# Swapping side chains on a nanobody against a bacterial phosphatase

The target is a protein-tyrosine-phosphatase from Lactobacillales, possibly just one domain of it.

Target sequence: MIVHPERNAHFREDPNHLLPFLDMGCLAQLTAPSYVGVFGKDIQKTAKTMVKHNLVQMAASDAHGVSKRTFYLKECYKQIGKDFGKEKVVQMKQVAKDLINGDEISYPVYEEVKKKKFGLF

Starting nanobody: QVQLQESGGGLVQAGGSLRLSCAASGSTDRIEAMGWYRQAPGKEREQVAGIDDEGFTIYADSVKGRFTISRDNDTVYLQMNSLKPEDTAVYYCAAVRRDSSDPYYRTLYWGQGTQVTVSS

A model of the two together, with the target as the first chain:
């Protein structure tokens, strides 16, 4: 399990660094506070890119205290639903449920983040 | 095609050490990651450690601080220290190679596995 890759310099520098590990069967877990902007705009942008390309398969709370934990996770999924649709939220919640239950995990095909190297990024 | 050959498995007493090696041969250009997995009887295969072509390493929590993955060209190593009976498993080498004609496609290769047995 790769946890909070959106906060790791290696994966923030290039999210495509996740692809070889995912192809080996690793899972990656987003931290909910990252998606809602708790750690700043740069980490939030990285989190949104990773969700968009299915480079993270689930979200989890890393907050202290029960009420903060529940709030960030709910808000994270609300924003993912707004950004990418309800179906993506259902898929990510199902992966988290399957992992907790020890069931076989099925998740969407992840894809490369395309880069344009012609000065037009 | 990539072929993976593991070596270094065996029987060791608890608290002991082993070093596993995995040599990749064949079409080894564009191997973007290599790693170690293990499967104990009656359990699912689990990740132990991985290393990418830039030297970034990942570890399972159960082996962190005891196991060290390293890579020298097309050979990956797993130094296993402070071994426990719970580490008893078949250890598999894995490699991921990016396709030369389709940069979005990667192929996963597995070794045949090597038995590690840790006795108390």

The site centres on the target's helical residues H10, F11, H17, L19, P20, F21, D23 and M24, bordered by loop residues I2, N8, G25, C26, Y110 and E112. Numbering is sequential along each chain, without an antibody scheme.

Every structure and binding effect here is computed, and none is measured. Each step makes swaps in the nanobody and is compared with the parent sequence, the best design up to that point.

## Step 1: A33R + I58L + P103K

A33 in CDR1 rests against the target's P20 and M24, I58 in CDR2 meets its I2 and F21, and P103 in CDR3 has no lasting contact. Once these swaps are introduced, the interaction is predicted to weaken sharply. No reliable pose emerges. Arginine may be too bulky for alanine's place, but the three effects cannot be separated.

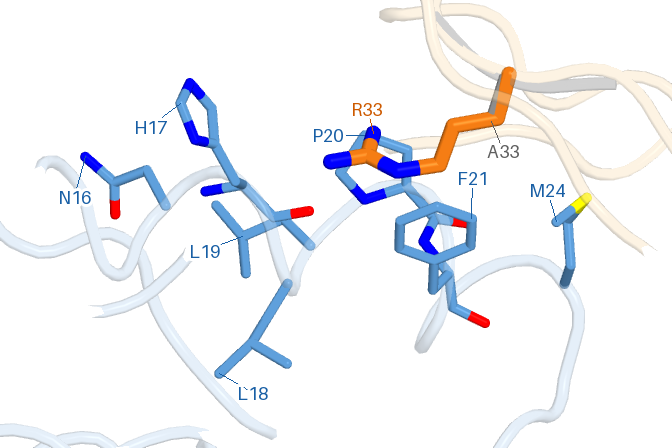
A33R laid onto the parent's pose near target P20, F21 and M24, with the old side chain gray, the new one orange and target residues blue. Only one of the repeated predictions is pictured each time, with dashes for its possible hydrogen bonds; the text goes by what most predictions agree on, which may be fewer bonds.

## Step 2: G35E + F56Y + V96T

G35 in CDR1 grazes the target's M24, F56 in CDR2 nestles among its N8, H10, F11 and F21, and V96 in CDR3 meets its D23 and M24. This variant is expected to bind far less avidly than the parent. Its placement is uncertain. All three swaps add polarity to a largely greasy interface, a plausible collective cost.

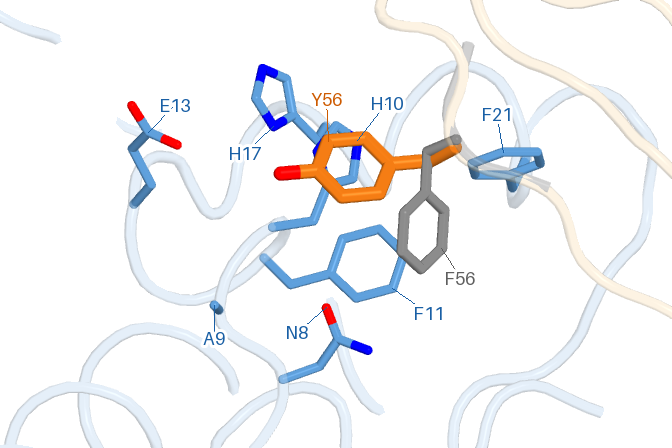
F56Y laid onto the parent's pose near target N8, H10, F11 and F21.

## Step 3: R106Y

R106 in CDR3 lies against the target's L19 and forms a salt bridge with its D23. The predicted effect is reduced engagement. Tyrosine touches target L19, P20 and D23, and the nanobody's Y104 now reaches L19 too, but the extra packing apparently cannot repay the lost charge pair.

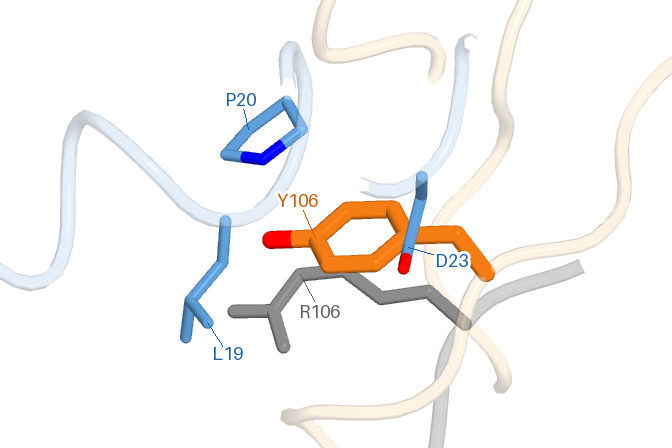
R106Y beside target L19, P20 and D23.

## Step 4: F56L

The F56 ring sits among the target's N8, H10, F11 and F21. With leucine there, the modelled interaction weakens greatly. No dependable pose remains. Leucine is still hydrophobic, so this aromatic cluster probably needs the breadth and flatness of a ring.

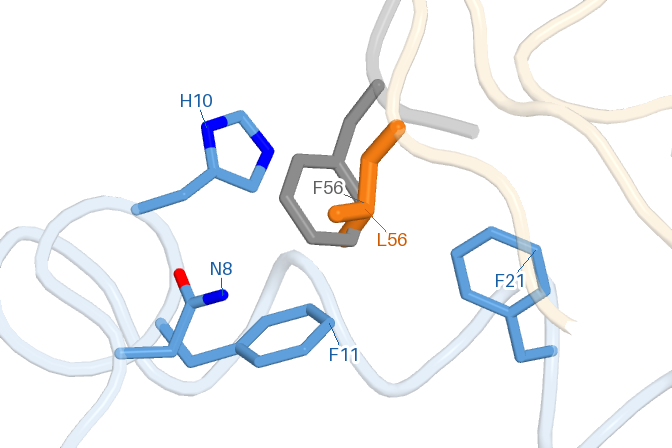
F56L with target N8, H10, F11 and F21.

## Step 5: G35I + F56Y + R106I

G35 skims the target's M24, F56 occupies the aromatic cluster, and R106 pairs with the target's D23. This variant is expected to bind about as avidly as the parent. It docks differently, however: I35 meets target M24 and G25, Y56 only brushes M24, and I106 lies against target Y107, V109 and Y110, with a backbone-to-backbone hydrogen bond to Y107. The tie therefore says little about these swaps in the original pose, and the parent stays.

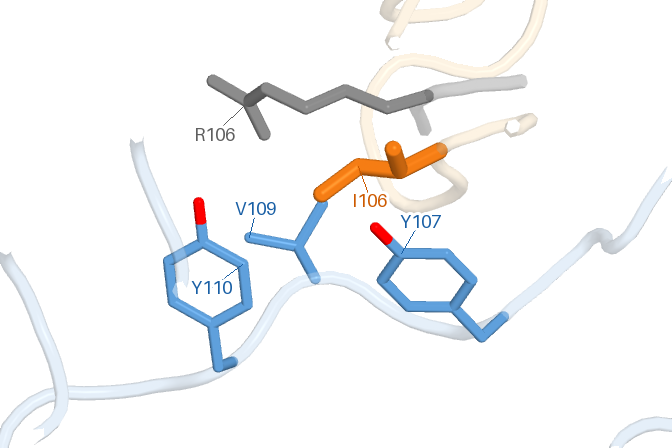
R106I near target Y107, V109 and Y110, with the old binder laid onto the new pose.

## Step 6: V96Y

V96 sits against the target's D23 and M24. Predicted engagement falls steeply with tyrosine. The nanobody finds no convincing placement, probably because the ring overfills a space suited to valine.

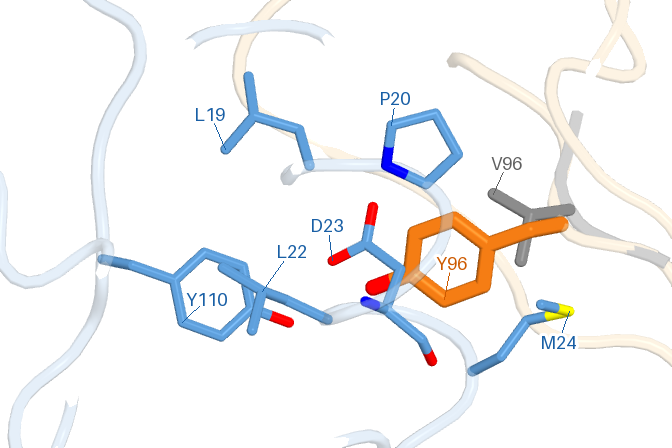
V96Y laid onto the parent's pose near target P20, D23 and M24.

## Step 7: V96L

The same valine, against target D23 and M24, now becomes leucine. Once it does, the interaction is predicted to weaken severely. Again there is no trustworthy pose. Leucine is only one carbon larger and branches farther out, suggesting a tight limit on size and shape.

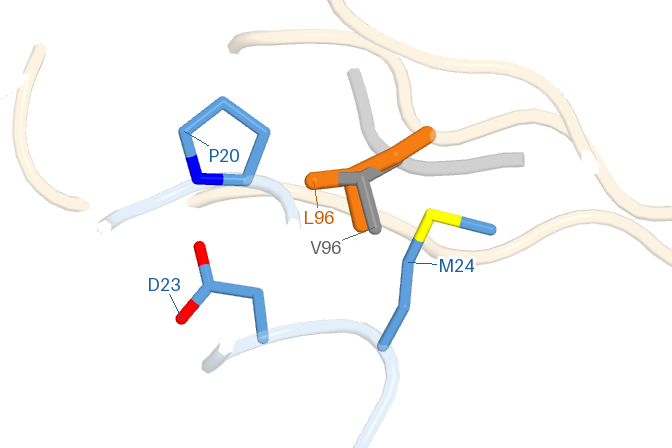
V96L beside target P20, D23 and M24.

## Step 8: L108F

L108 in CDR3 leans on the target's M24. The phenylalanine variant is expected to bind much less avidly than the parent. Its pose is unresolved. Hydrophobicity is preserved, so the likelier problem is fitting a rigid ring beside the methionine.

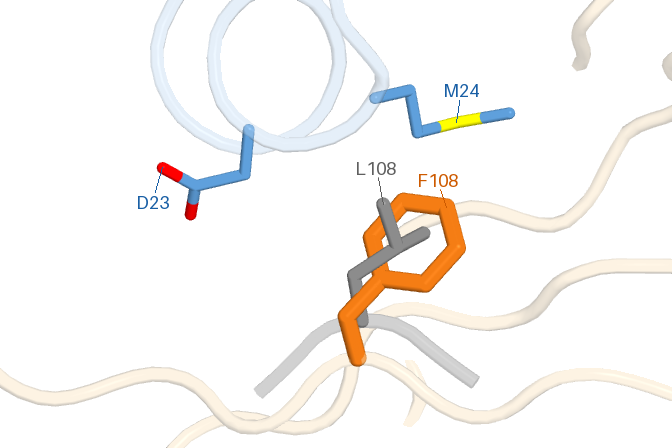
L108F beside target D23 and M24.

## Step 9: G35K + F56Y + L108I

G35 and L108 both border the target's M24, while F56 faces its aromatic cluster. The computed effect is a large loss of engagement. No pose is well defined. A buried lysine, an added hydroxyl or altered branching could each be responsible, and none is tested alone.

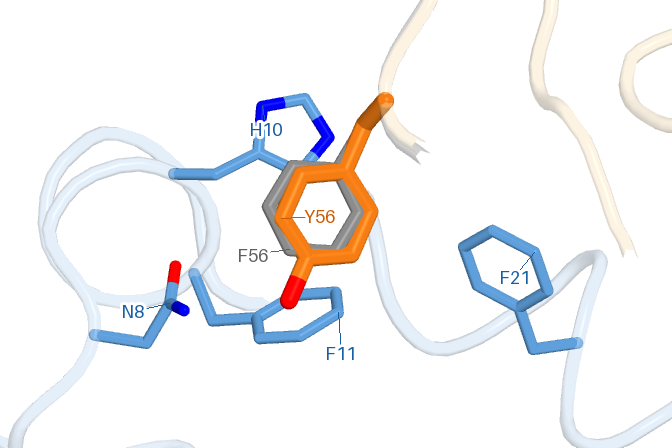
F56Y laid onto the parent's pose among target N8, H10, F11 and F21.

## Step 10: Y104S

Y104 in CDR3 touches the target's E112 at the edge of the site. Once serine is introduced, the interaction is predicted to strengthen, and this becomes the parent sequence. S104 makes no lasting contact, so the contacts do not explain the gain. Perhaps the loop settles more easily without the ring.

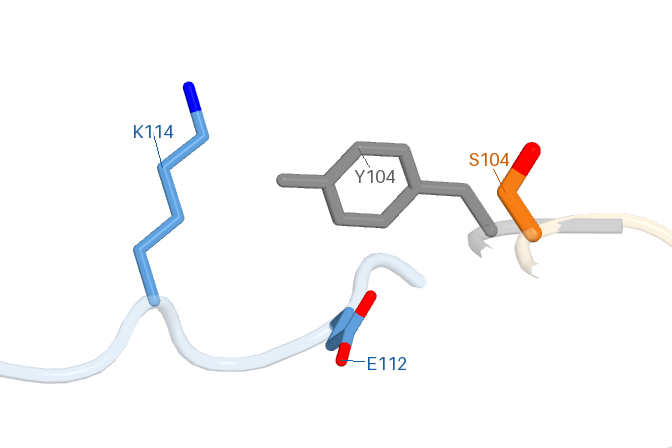
Y104S near target E112 and K114.

## Step 11: R30G

R30 in CDR1 has no persistent contact with the target. The glycine variant is expected to bind about as avidly as the parent. G30 makes no contact either, consistent with a position outside the interface, and the swap is not kept.

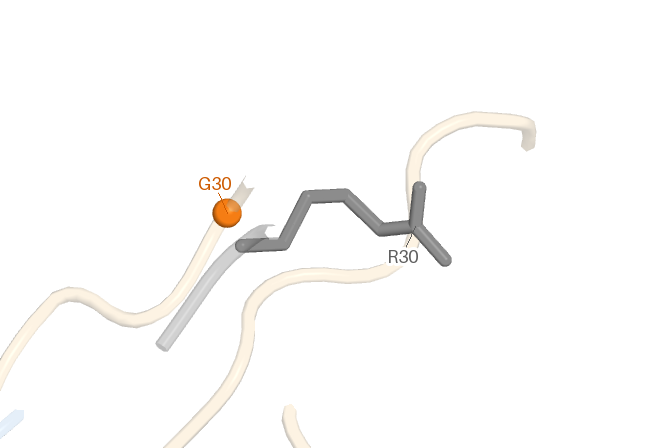
R30G, with no target residue close enough to be drawn.

## Step 12: I51D

I51 in CDR2 only grazes the target's F21. Predicted engagement is reduced with aspartate. D51 keeps that faint contact, but the pose shifts. Isoleucine here usually packs into the nanobody's own fold, so a charge may unsettle the loop carrying D52 and F56.

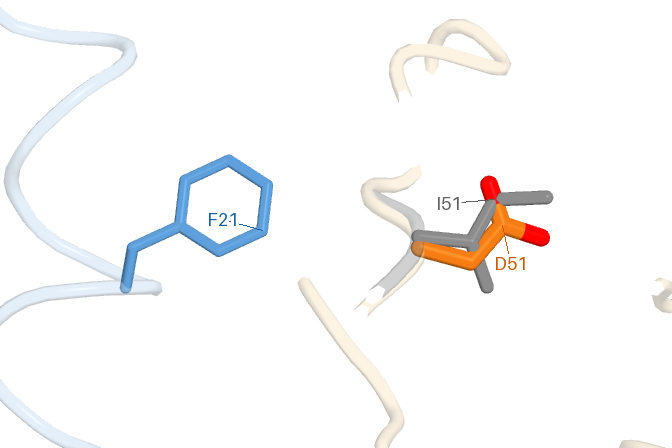
I51D near target F21.

## Step 13: L108D

L108 supplies a hydrophobic contact to the target's M24. Once aspartate replaces it, the modelled interaction weakens. D108 loses the methionine and just brushes the target's D23, probably trading useful packing for repulsion between like charges.

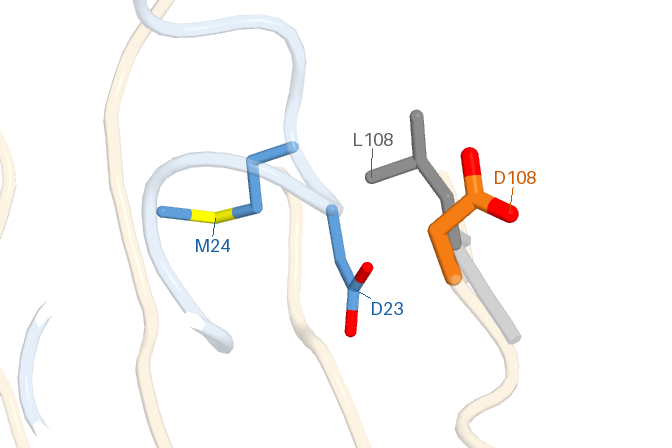
L108D beside target D23 and M24.

## Step 14: E54Y + S101Y + Y105R

E54 in CDR2 touches the target's H10 and hydrogen-bonds to its H17, while S101 and Y105 in CDR3 have no stable contacts. This variant is expected to bind more avidly and becomes the parent, with all three swaps. Y54 lies against both histidines, Y101 and R105 stay clear of the target, and framework Q47 loses its contact with target C26. Ring packing against histidine is an attractive explanation, but no swap can be credited individually.

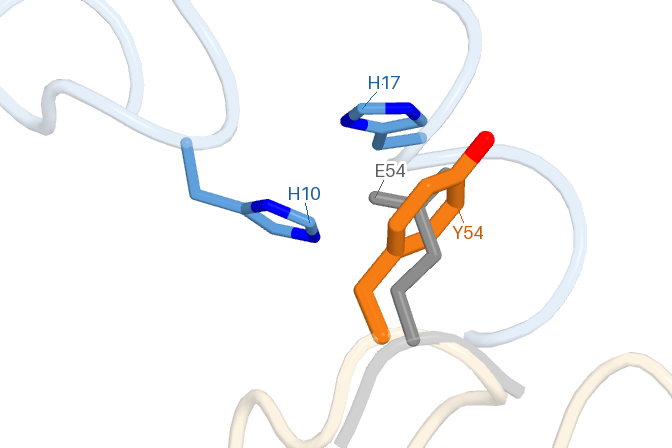
E54Y beside target H10 and H17.

## Step 15: D52Q

D52 in CDR2 hydrogen-bonds to the target's H10 and rests against its F21. The predicted effect is greatly reduced engagement. The nanobody adopts another pose, with Q52 against target M24. The longer, neutral side chain probably cannot reproduce aspartate's close hydrogen bond.

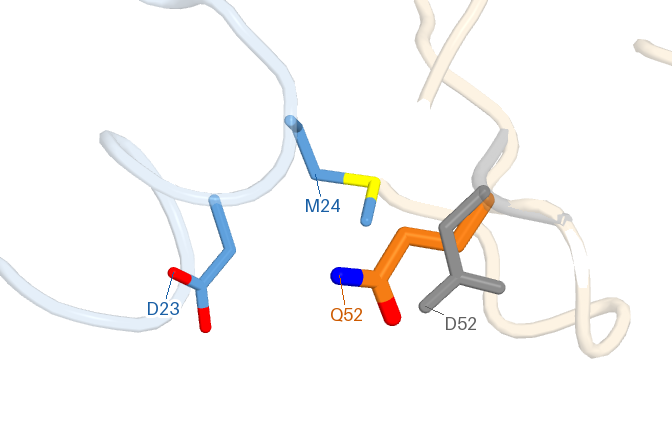
D52Q near target D23 and M24, with the old binder laid onto the new pose.

## Step 16: S100A

S100 in CDR3 makes no sustained contact with the target. Once alanine is introduced, the predicted interaction is essentially unaltered. A100 also stays clear, so the hydroxyl seems to matter little, and the parent keeps serine.

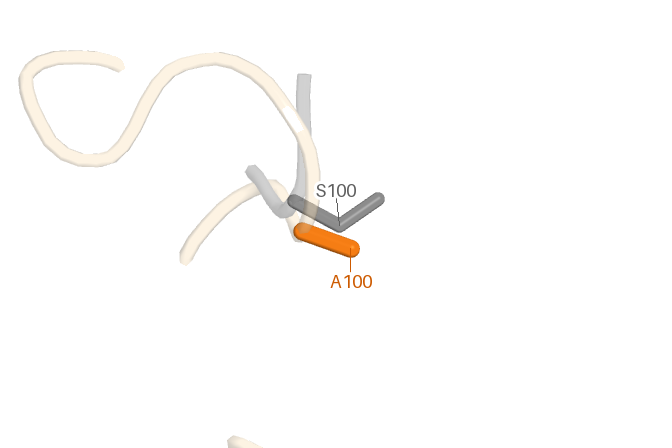
S100A, with no target residue near enough to be drawn.

## Step 17: E32I

E32 in CDR1 rests against the target's P20. The isoleucine variant is expected to bind more avidly and becomes the parent. I32 keeps the proline contact, and the nanobody's Q47 regains target C26. A hydrocarbon side chain probably suits proline's nonpolar ring better than a carboxylate that prefers water.

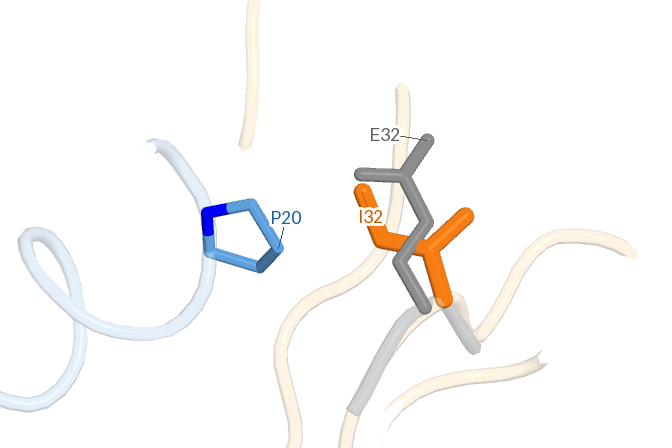
E32I beside target P20.

## The final design

The best design carries E32I + E54Y + S101Y + Y104S + Y105R. It is predicted to bind far better than the starting nanobody, with a confidently modelled interface.

Final sequence: QVQLQESGGGLVQAGGSLRLSCAASGSTDRIIAMGWYRQAPGKEREQVAGIDDYGFTIYADSVKGRFTISRDNDTVYLQMNSLKPEDTAVYYCAAVRRDSYDPSRRTLYWGQGTQVTVSS

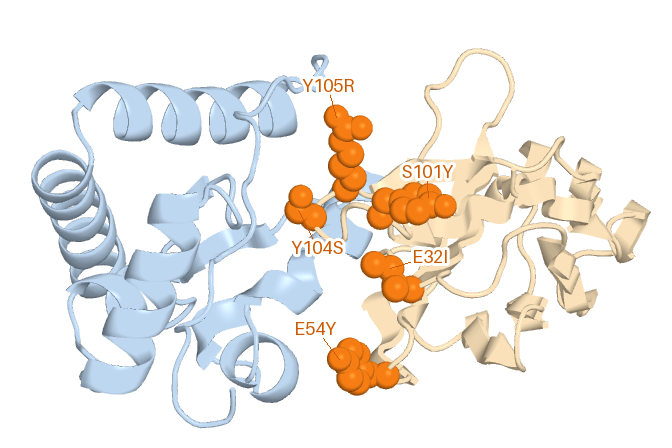
The whole final complex, with the target pale blue, the nanobody pale orange and side chains that differ from the start as orange spheres.

## What this target wants

The predictions favor close-fitting nonpolar side chains around the target's P20 and M24: isoleucine at nanobody position 32, valine at 96 and leucine at 108. The nanobody's A33, A94 and Y37 complete this patch, with Y37 also hydrogen-bonding to the backbone of target M24, though none is tested alone.

In CDR2, they favor phenylalanine at 56 for the target's H10, F11 and F21, with I58 alongside and I51 retained. Tyrosine at 54 fits against the target's histidines, although it arrives with other swaps. Two polar anchors appear worth keeping: nanobody D52 to target H10, and nanobody R106 to target D23. Serine is preferred to tyrosine at 104, while the swaps at 30 and 100 make little difference.

The changes to avoid, by these predictions, are extra bulk at 96 or 108, aspartate at 51 or 108, loss of the ring at 56, and trading a polar anchor for mere packing.